# Fitting a helical minibinder to an ArsR family regulator

A tyrosine sits at the end of a helix in this ArsR family transcriptional regulator from Halobacteriales, offering a ring to lean on and a hydroxyl for hydrogen bonding. Nearby lies a patch of leucine, valine and alanine, bordered by charged residues.

The target, possibly one domain of the protein: MLGGHGKVKILVALLSENDRDLNATEISRLADIDRTTFYEHIGDLREYGLVIETRTVGNSQMYRINRDSPAAEDLASMEWSLLDAIE

The starting minibinder, 88 residues in three helices: DDKEKKFKKIAIQILKHLIPIIRKLPDTKSPKDVNKEMRKIMLDFADEFEENNGDDDDEDDEIFVIALAVAFLIAEKIYKKLIKKKKQ

Folding the sequences together gives this model.
Amino acid sequence: MLGGHGKVKILVALLSENDRDLNATEISRLADIDRTTFYEHIGDLREYGLVIETRTVGNSQMYRINRDSPAAEDLASMEWSLLDAIE
Amino acid sequence: DDKEKKFKKIAIQILKHLIPIIRKLPDTKSPKDVNKEMRKIMLDFADEFEENNGDDDDEDDEIFVIALAVAFLIAEKIYKKLIKKKKQ
């Protein structure tokens, strides 16, 4: 799995800390990637609607998972039938 | 339209894998600890998906990444509801 899952690693890091925003350094550490890899992929994750920029702290841009993505809305209608399957 | 069907198929496949695992997790784990366990599972699933699909198409990467994120968010919501119902 050498360098093949940069977008997935970033996404999972943000999903794991979904209650707060994180800067590039924190995300890179959590995802176990370097900052070059982070910057290569973060734009795509924003274009997909999965990640949003929240604020700037000093010179650091903060990011978080977008819990209101349109793709999540499309699958929200299935939530109840899946819940029935596990109850 | 073909992209939407592919997205839904992949997301459902991921959810079918995640939901049984969520049901096995102890009730006493915090949501953060559960998310950490799910992180490992999702990375393993990404490896399996890449092996099965060849991973040569940027469009397939986009659809998979979106489906993975959505499935994770839904699974997390289901887990939180399971904990609430067990307390009733």

All structures and binding effects here come from computation, not experiment. Each design is compared with the reference, the best design so far. Replacements are always in the binder.

## 1. E62→Q, F72→L and L82→N

This design comes out behind in the prediction. On the binder's third helix, Q62 still rests against target Y48 and L72 still meets target L15, while position 82 has no steady contact either way. Binder I66, V70 and L73 each lose a hydrophobic contact, suggesting a looser fit that cannot be traced to one replacement.

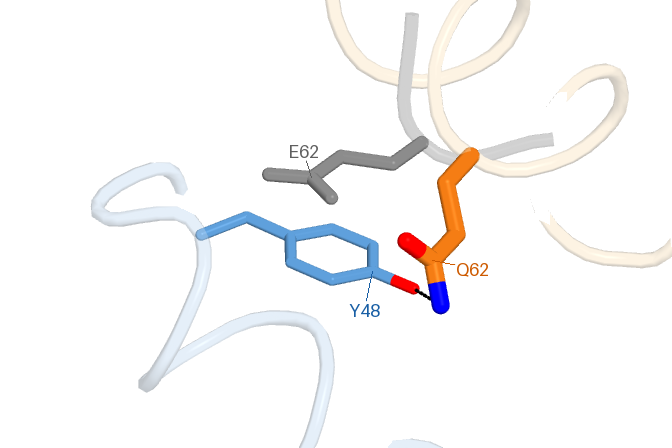
E62→Q beside target Y48, with the old side chain gray, the new one orange and target residues blue. Here and below, any dashes link polar atoms that lie close in one sampled model; the discussion ignores those that don't recur across predictions.

## 2. K32→Q, N35→Q and E62→D

The model makes this combination less likely to bind. On the second helix, position 32 stays out of contact, and Q35 trades packing against target S16 for a hydrogen bond to target N18. D62 adds a hydrogen bond to target Y48. However, binder V65, I66 and L73 give up some packing, which may outweigh the polar gains.

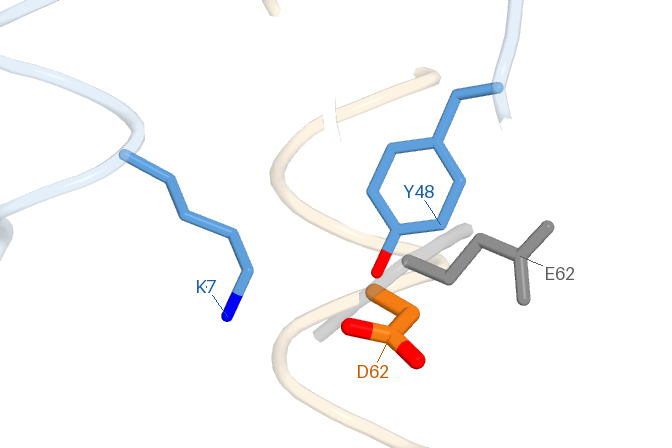
E62→D with target K7 and Y48.

## 3. L15→S, R23→W and E62→V

Together these are predicted to be severely damaging. In the reference, the first helix's L15 and R23 only graze target L82 and E87, and binder E62 lies against target Y48. The new complex cannot be modelled reliably, so contacts offer no explanation. Putting a small polar serine in place of leucine might disturb the binder's own core.

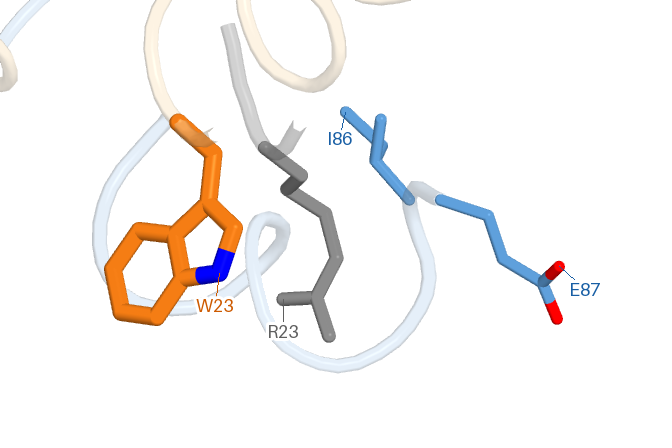
R23→W with target I86 and E87.

## 4. K32→R

This replacement is predicted to be tolerated, with no clear gain. Both side chains are positive, and neither holds a steady contact with the target. Binder F7 slips off target L75 at no evident cost, and the starting design remains the reference.

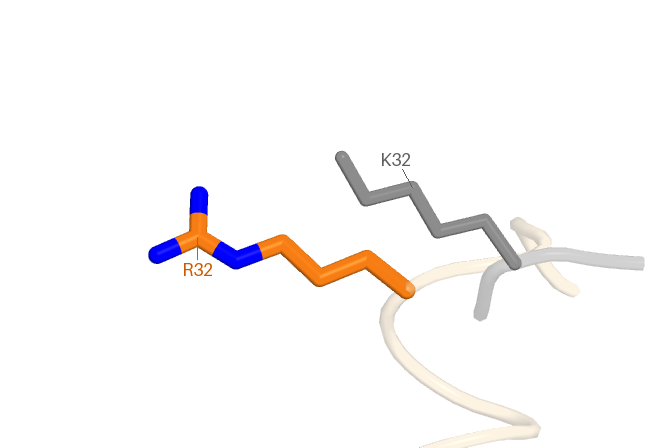
K32→R, with the old binder laid onto the new pose and no target residue close enough to draw.

## 5. N35→R, V65→M and L73→F

The trio is computed to be favorable. N35 simply rested against target S16, whereas R35 also hydrogen-bonds to its backbone, touches target N18 and forms a salt bridge with target D19. A long, positive side chain is a natural partner for this acidic loop.

On the third helix, the flexible M65 keeps valine's contacts with target K7 and Y48 and extends to target V8 and L11. F73 retains leucine's contacts with target L15 and R67 and adds target I65. Both seem to fill hydrophobic space more fully, although a few neighboring contacts lapse. The credit cannot be divided here, and all three replacements enter the new reference.

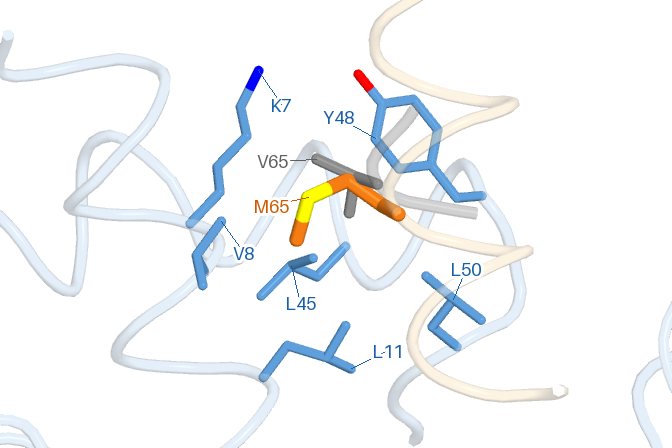
V65→M among target K7, V8, L11, L45, Y48 and L50.

## 6. I74→A

With this replacement, the binder comes out ahead in the prediction. I74, on the third helix, only brushed target E79 and L82, while alanine settles against target A72. The first helix exchanges contacts too: it loses some with target L75, L82 and I86, but binder F7 and K8 gain target A71, and K8 forms a salt bridge with target D74.

Removing a branched side chain probably lets the helices seat more comfortably. A74 is carried forward in the reference.

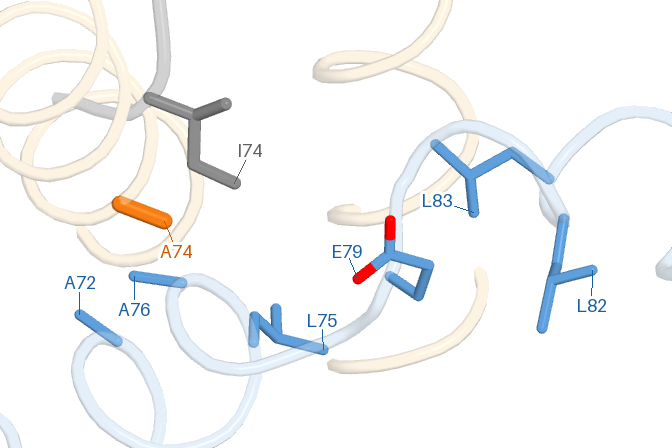
I74→A with target A72, L75, A76, E79, L82 and L83.

## 7. A69→F

The prediction puts this design behind. Alanine, in the third helix, hardly reached target L11, L15 and L50. Phenylalanine presses against target L11, L50, I65, N66 and S69, but binder M65 loses target L45, and binder K8 loses target A71 and D74. The ring may act as a wedge, making its own contacts at the expense of others.

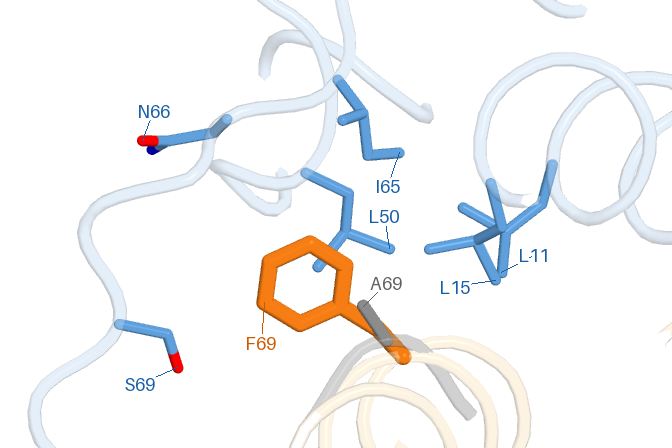
A69→F among target L11, L15, L50, I65, N66 and S69.

## 8. K32→R

On the updated reference, this replacement is computed to be neutral. Binder K32 now forms a salt bridge with target E17. Arginine preserves it, though it also comes near the like-charged target R20. Either basic residue seems adequate, and lysine stays.

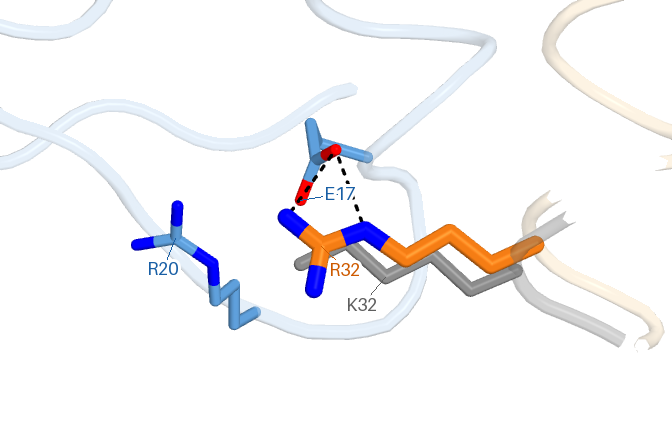
K32→R with target E17 and R20.

## 9. L43→F, D61→E and L68→I

These three are computed to be unfavorable. F43 keeps target K9 and V12 and adds target A31, while I68 preserves the contacts with target V8 and L11. Like aspartate, E61 pairs with target K7 and hydrogen-bonds to target Y48, but the longer acid also approaches target D44. Repulsion there could contribute, as could the loss of first-helix contacts with target A71, D74 and L75.

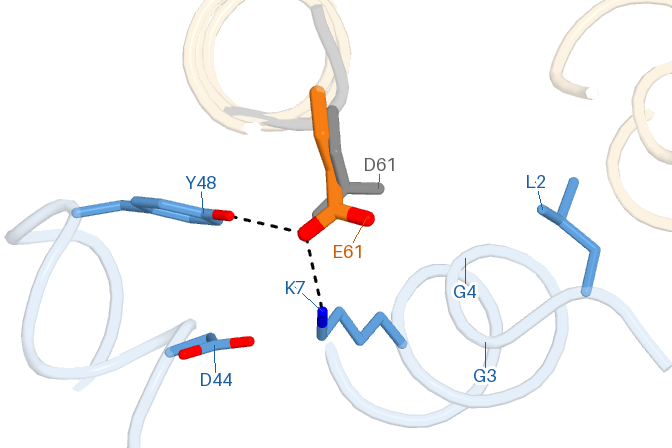
D61→E with target L2, G3, G4, K7, D44 and Y48.

## 10. F49→V

The prediction is essentially unchanged. Neither residue at this second-helix position engages the target steadily, which probably explains the tolerance. Binder E4 moves near the like-charged target D74 without a clear penalty. The reference keeps F49.

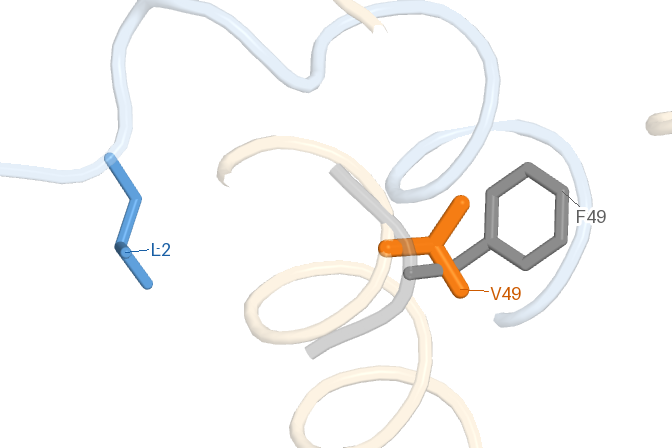
F49→V with target L2.

## 11. I78→S

By the model, this design is less likely to bind. I78, late in the third helix, lies against target A76 and W80, and serine holds neither. Binder A74 also loses target A72. A short, polar side chain appears unable to cover this nonpolar surface as isoleucine does.

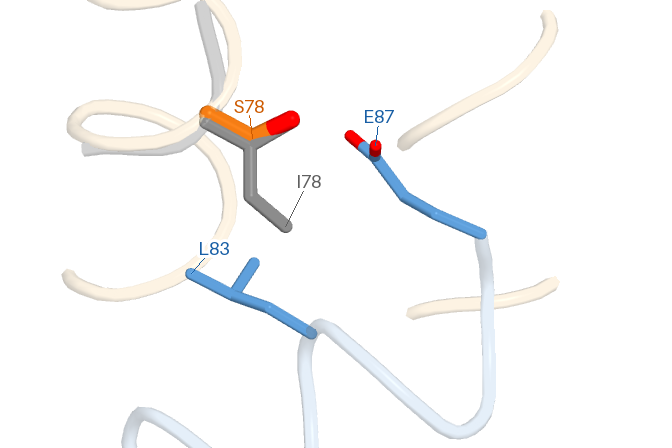
I78→S with target L83 and E87, the old binder laid onto the new pose.

## 12. R35→A, F73→V and K77→L

This set is predicted to be damaging. A35 gives up arginine's hold on target S16 and D19. V73 touches target A72 in place of target L15, I65 and R67, while L77 meets target E73 and A76 just as lysine did. The two truncations are plausible causes, but this design cannot separate them from each other or from L77.

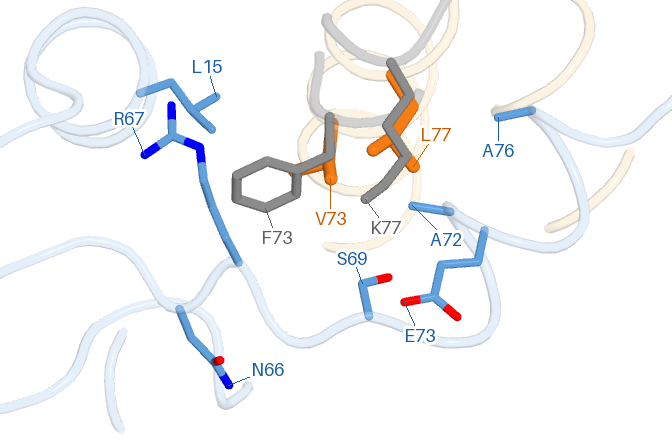
F73→V and K77→L with target L15, N66, R67, S69, A72, E73 and A76.

## 13. E62→Y

Tyrosine here comes out behind in the prediction. It lies against target Y48 as glutamate did, so the ring gains no new partner. Farther away, binder K8 loses target A71 and D74, and binder I12 loses target L75. The local contacts do not explain the result.

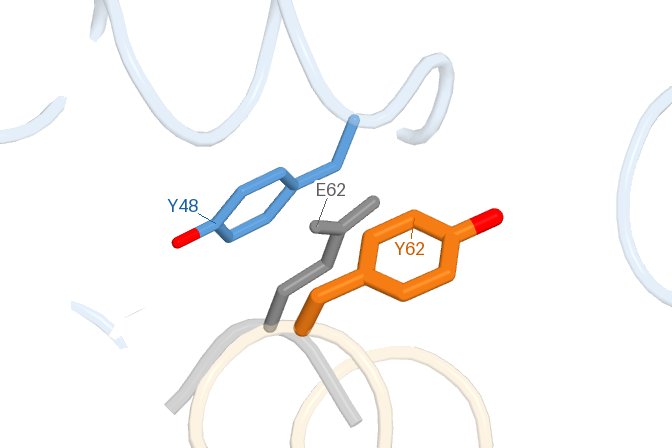
E62→Y beside target Y48.

## 14. L43→A

The model rates this replacement as unfavorable. From the second helix, leucine reaches target K9 and V12, and alanine falls short of both. Binder A69 picks up target L11 and L15, but that apparently does not make up for the missing packing and the contacts lost by the first helix.

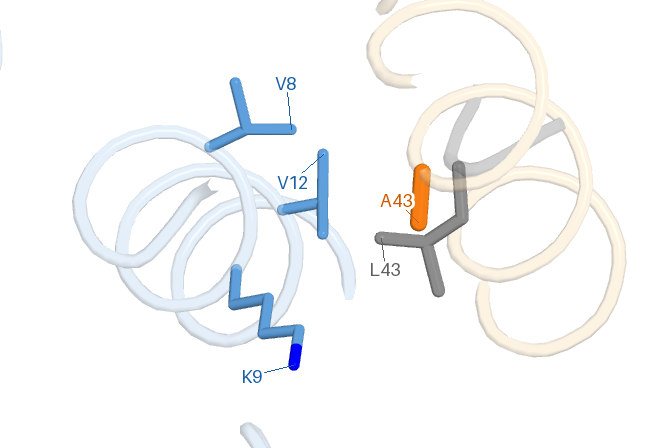
L43→A with target V8, K9 and V12.

## 15. F7→G, A46→V and F72→W

The resulting binder is less likely to bind, by the model. V46 adds target H5 to its contact with target V8, and W72 spreads from target L15 onto target V12 and S16. G7, however, loses target A71, and binder K8 loses its partners too. Glycine tends to destabilize helices and may be responsible, though the larger side chains could also crowd the interface.

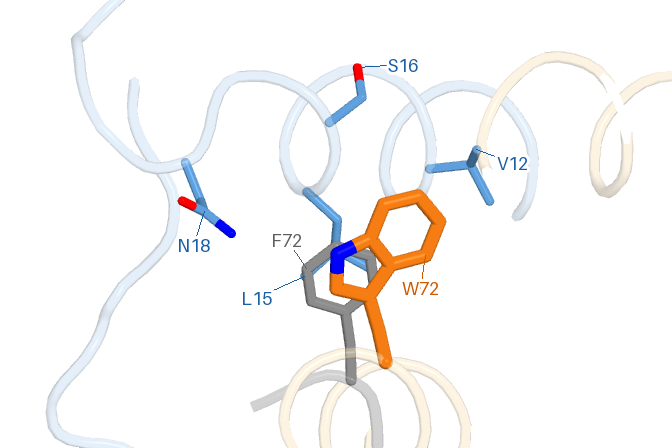
F72→W with target V12, L15, S16 and N18.

## 16. R39→A

This truncation is predicted to be tolerated. Binder R39 leans on target V12 and hydrogen-bonds to the backbone of target L30, whereas alanine only skims target V12 and S16. The arginine's contacts seem worth little on balance, perhaps because fixing a flexible side chain in place has a cost. With no gain, R39 stays.

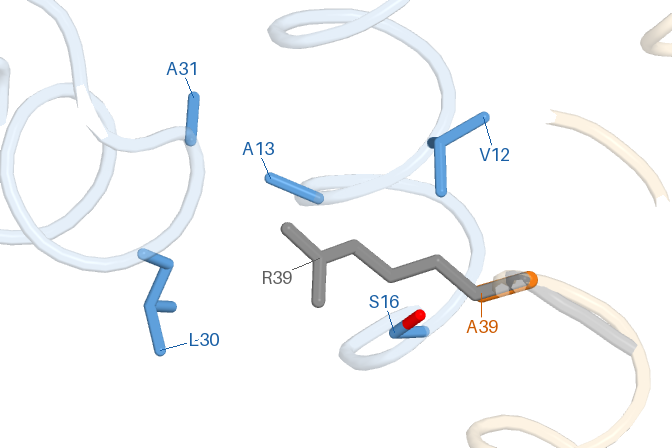
R39→A with target V12, A13, S16, L30 and A31.

## 17. R35→A

On its own, this replacement is computed to be unfavorable. Alanine still touches target S16, but the backbone hydrogen bond and the salt bridge with target D19 disappear, along with some first-helix contacts. This suggests that arginine's polar interactions matter here, and that R35→A contributed to the outcome of design 12.

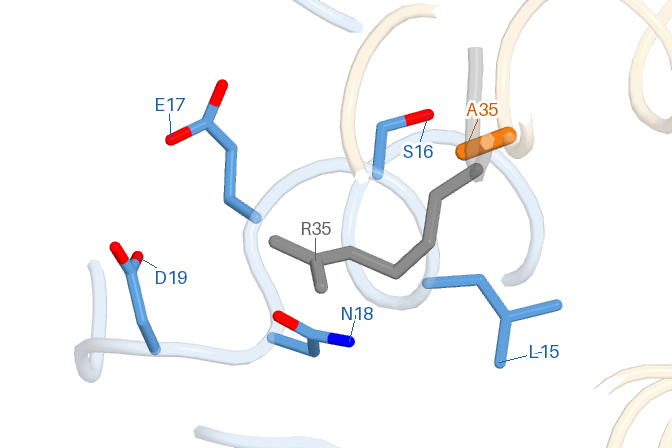
R35→A with target L15, S16, E17, N18 and D19.

## 18. A11→K, D61→E and F72→Y

In the prediction, this combination falls behind. A11 scarcely reached target L75, while K11 touches target M78 and forms a salt bridge with target D74, which binder K8 relinquishes. E61 keeps its partners but again nears target D44, and Y72 adds target S16 to its contact with target L15. The whole binder shifts, so the new contacts may come at the price of a poorer overall fit.

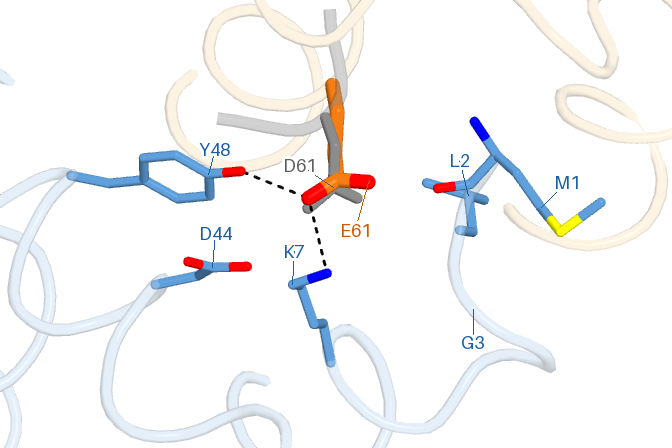
D61→E with target M1, L2, G3, K7, D44 and Y48.

## What this target wants from a binder

The best design is design 6, carrying N35→R, V65→M, L73→F and I74→A. It comes out far ahead of the start in the prediction, with a confidently modelled interface.

Its sequence: DDKEKKFKKIAIQILKHLIPIIRKLPDTKSPKDVRKEMRKIMLDFADEFEENNGDDDDEDDEIFMIALAVAFFAAEKIYKKLIKKKKQ

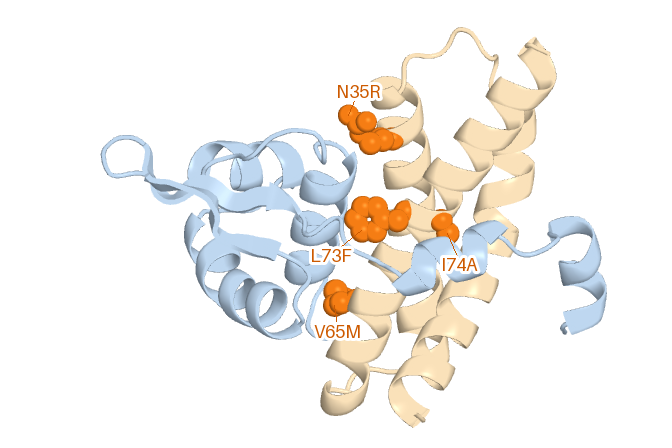
The final complex, with the target pale blue, the binder pale orange and the side chains that differ from the start as orange spheres.

The predictions favor hydrophobic side chains of well-matched size. Binder L43 covers target K9 and V12, and binder I78 covers target A76 and W80; shrinking either is unfavorable. Binder M65, beside target V8 and Y48, and binder F73, over target L15 and I65, also appear to suit the site, though neither was tested alone. Alanine is preferred to isoleucine at binder position 74, and to phenylalanine at 69.

Around the edge, the model favors arginine at binder position 35, reaching target S16 and D19, and glutamate over tyrosine at 62. Binder D61 pairs with target K7 and Y48, and both designs that lengthen it, alongside other replacements, fall behind. Binder positions 32, 39 and 49 accept the single replacements tried.

The predictions argue against adding bulk merely to gain contacts, and against stripping back the side chains at binder positions 35, 43 and 78. Many designs that fall behind also break the salt bridge between binder K8 and target D74, which makes it worth preserving, even if it only signals a well-seated binder.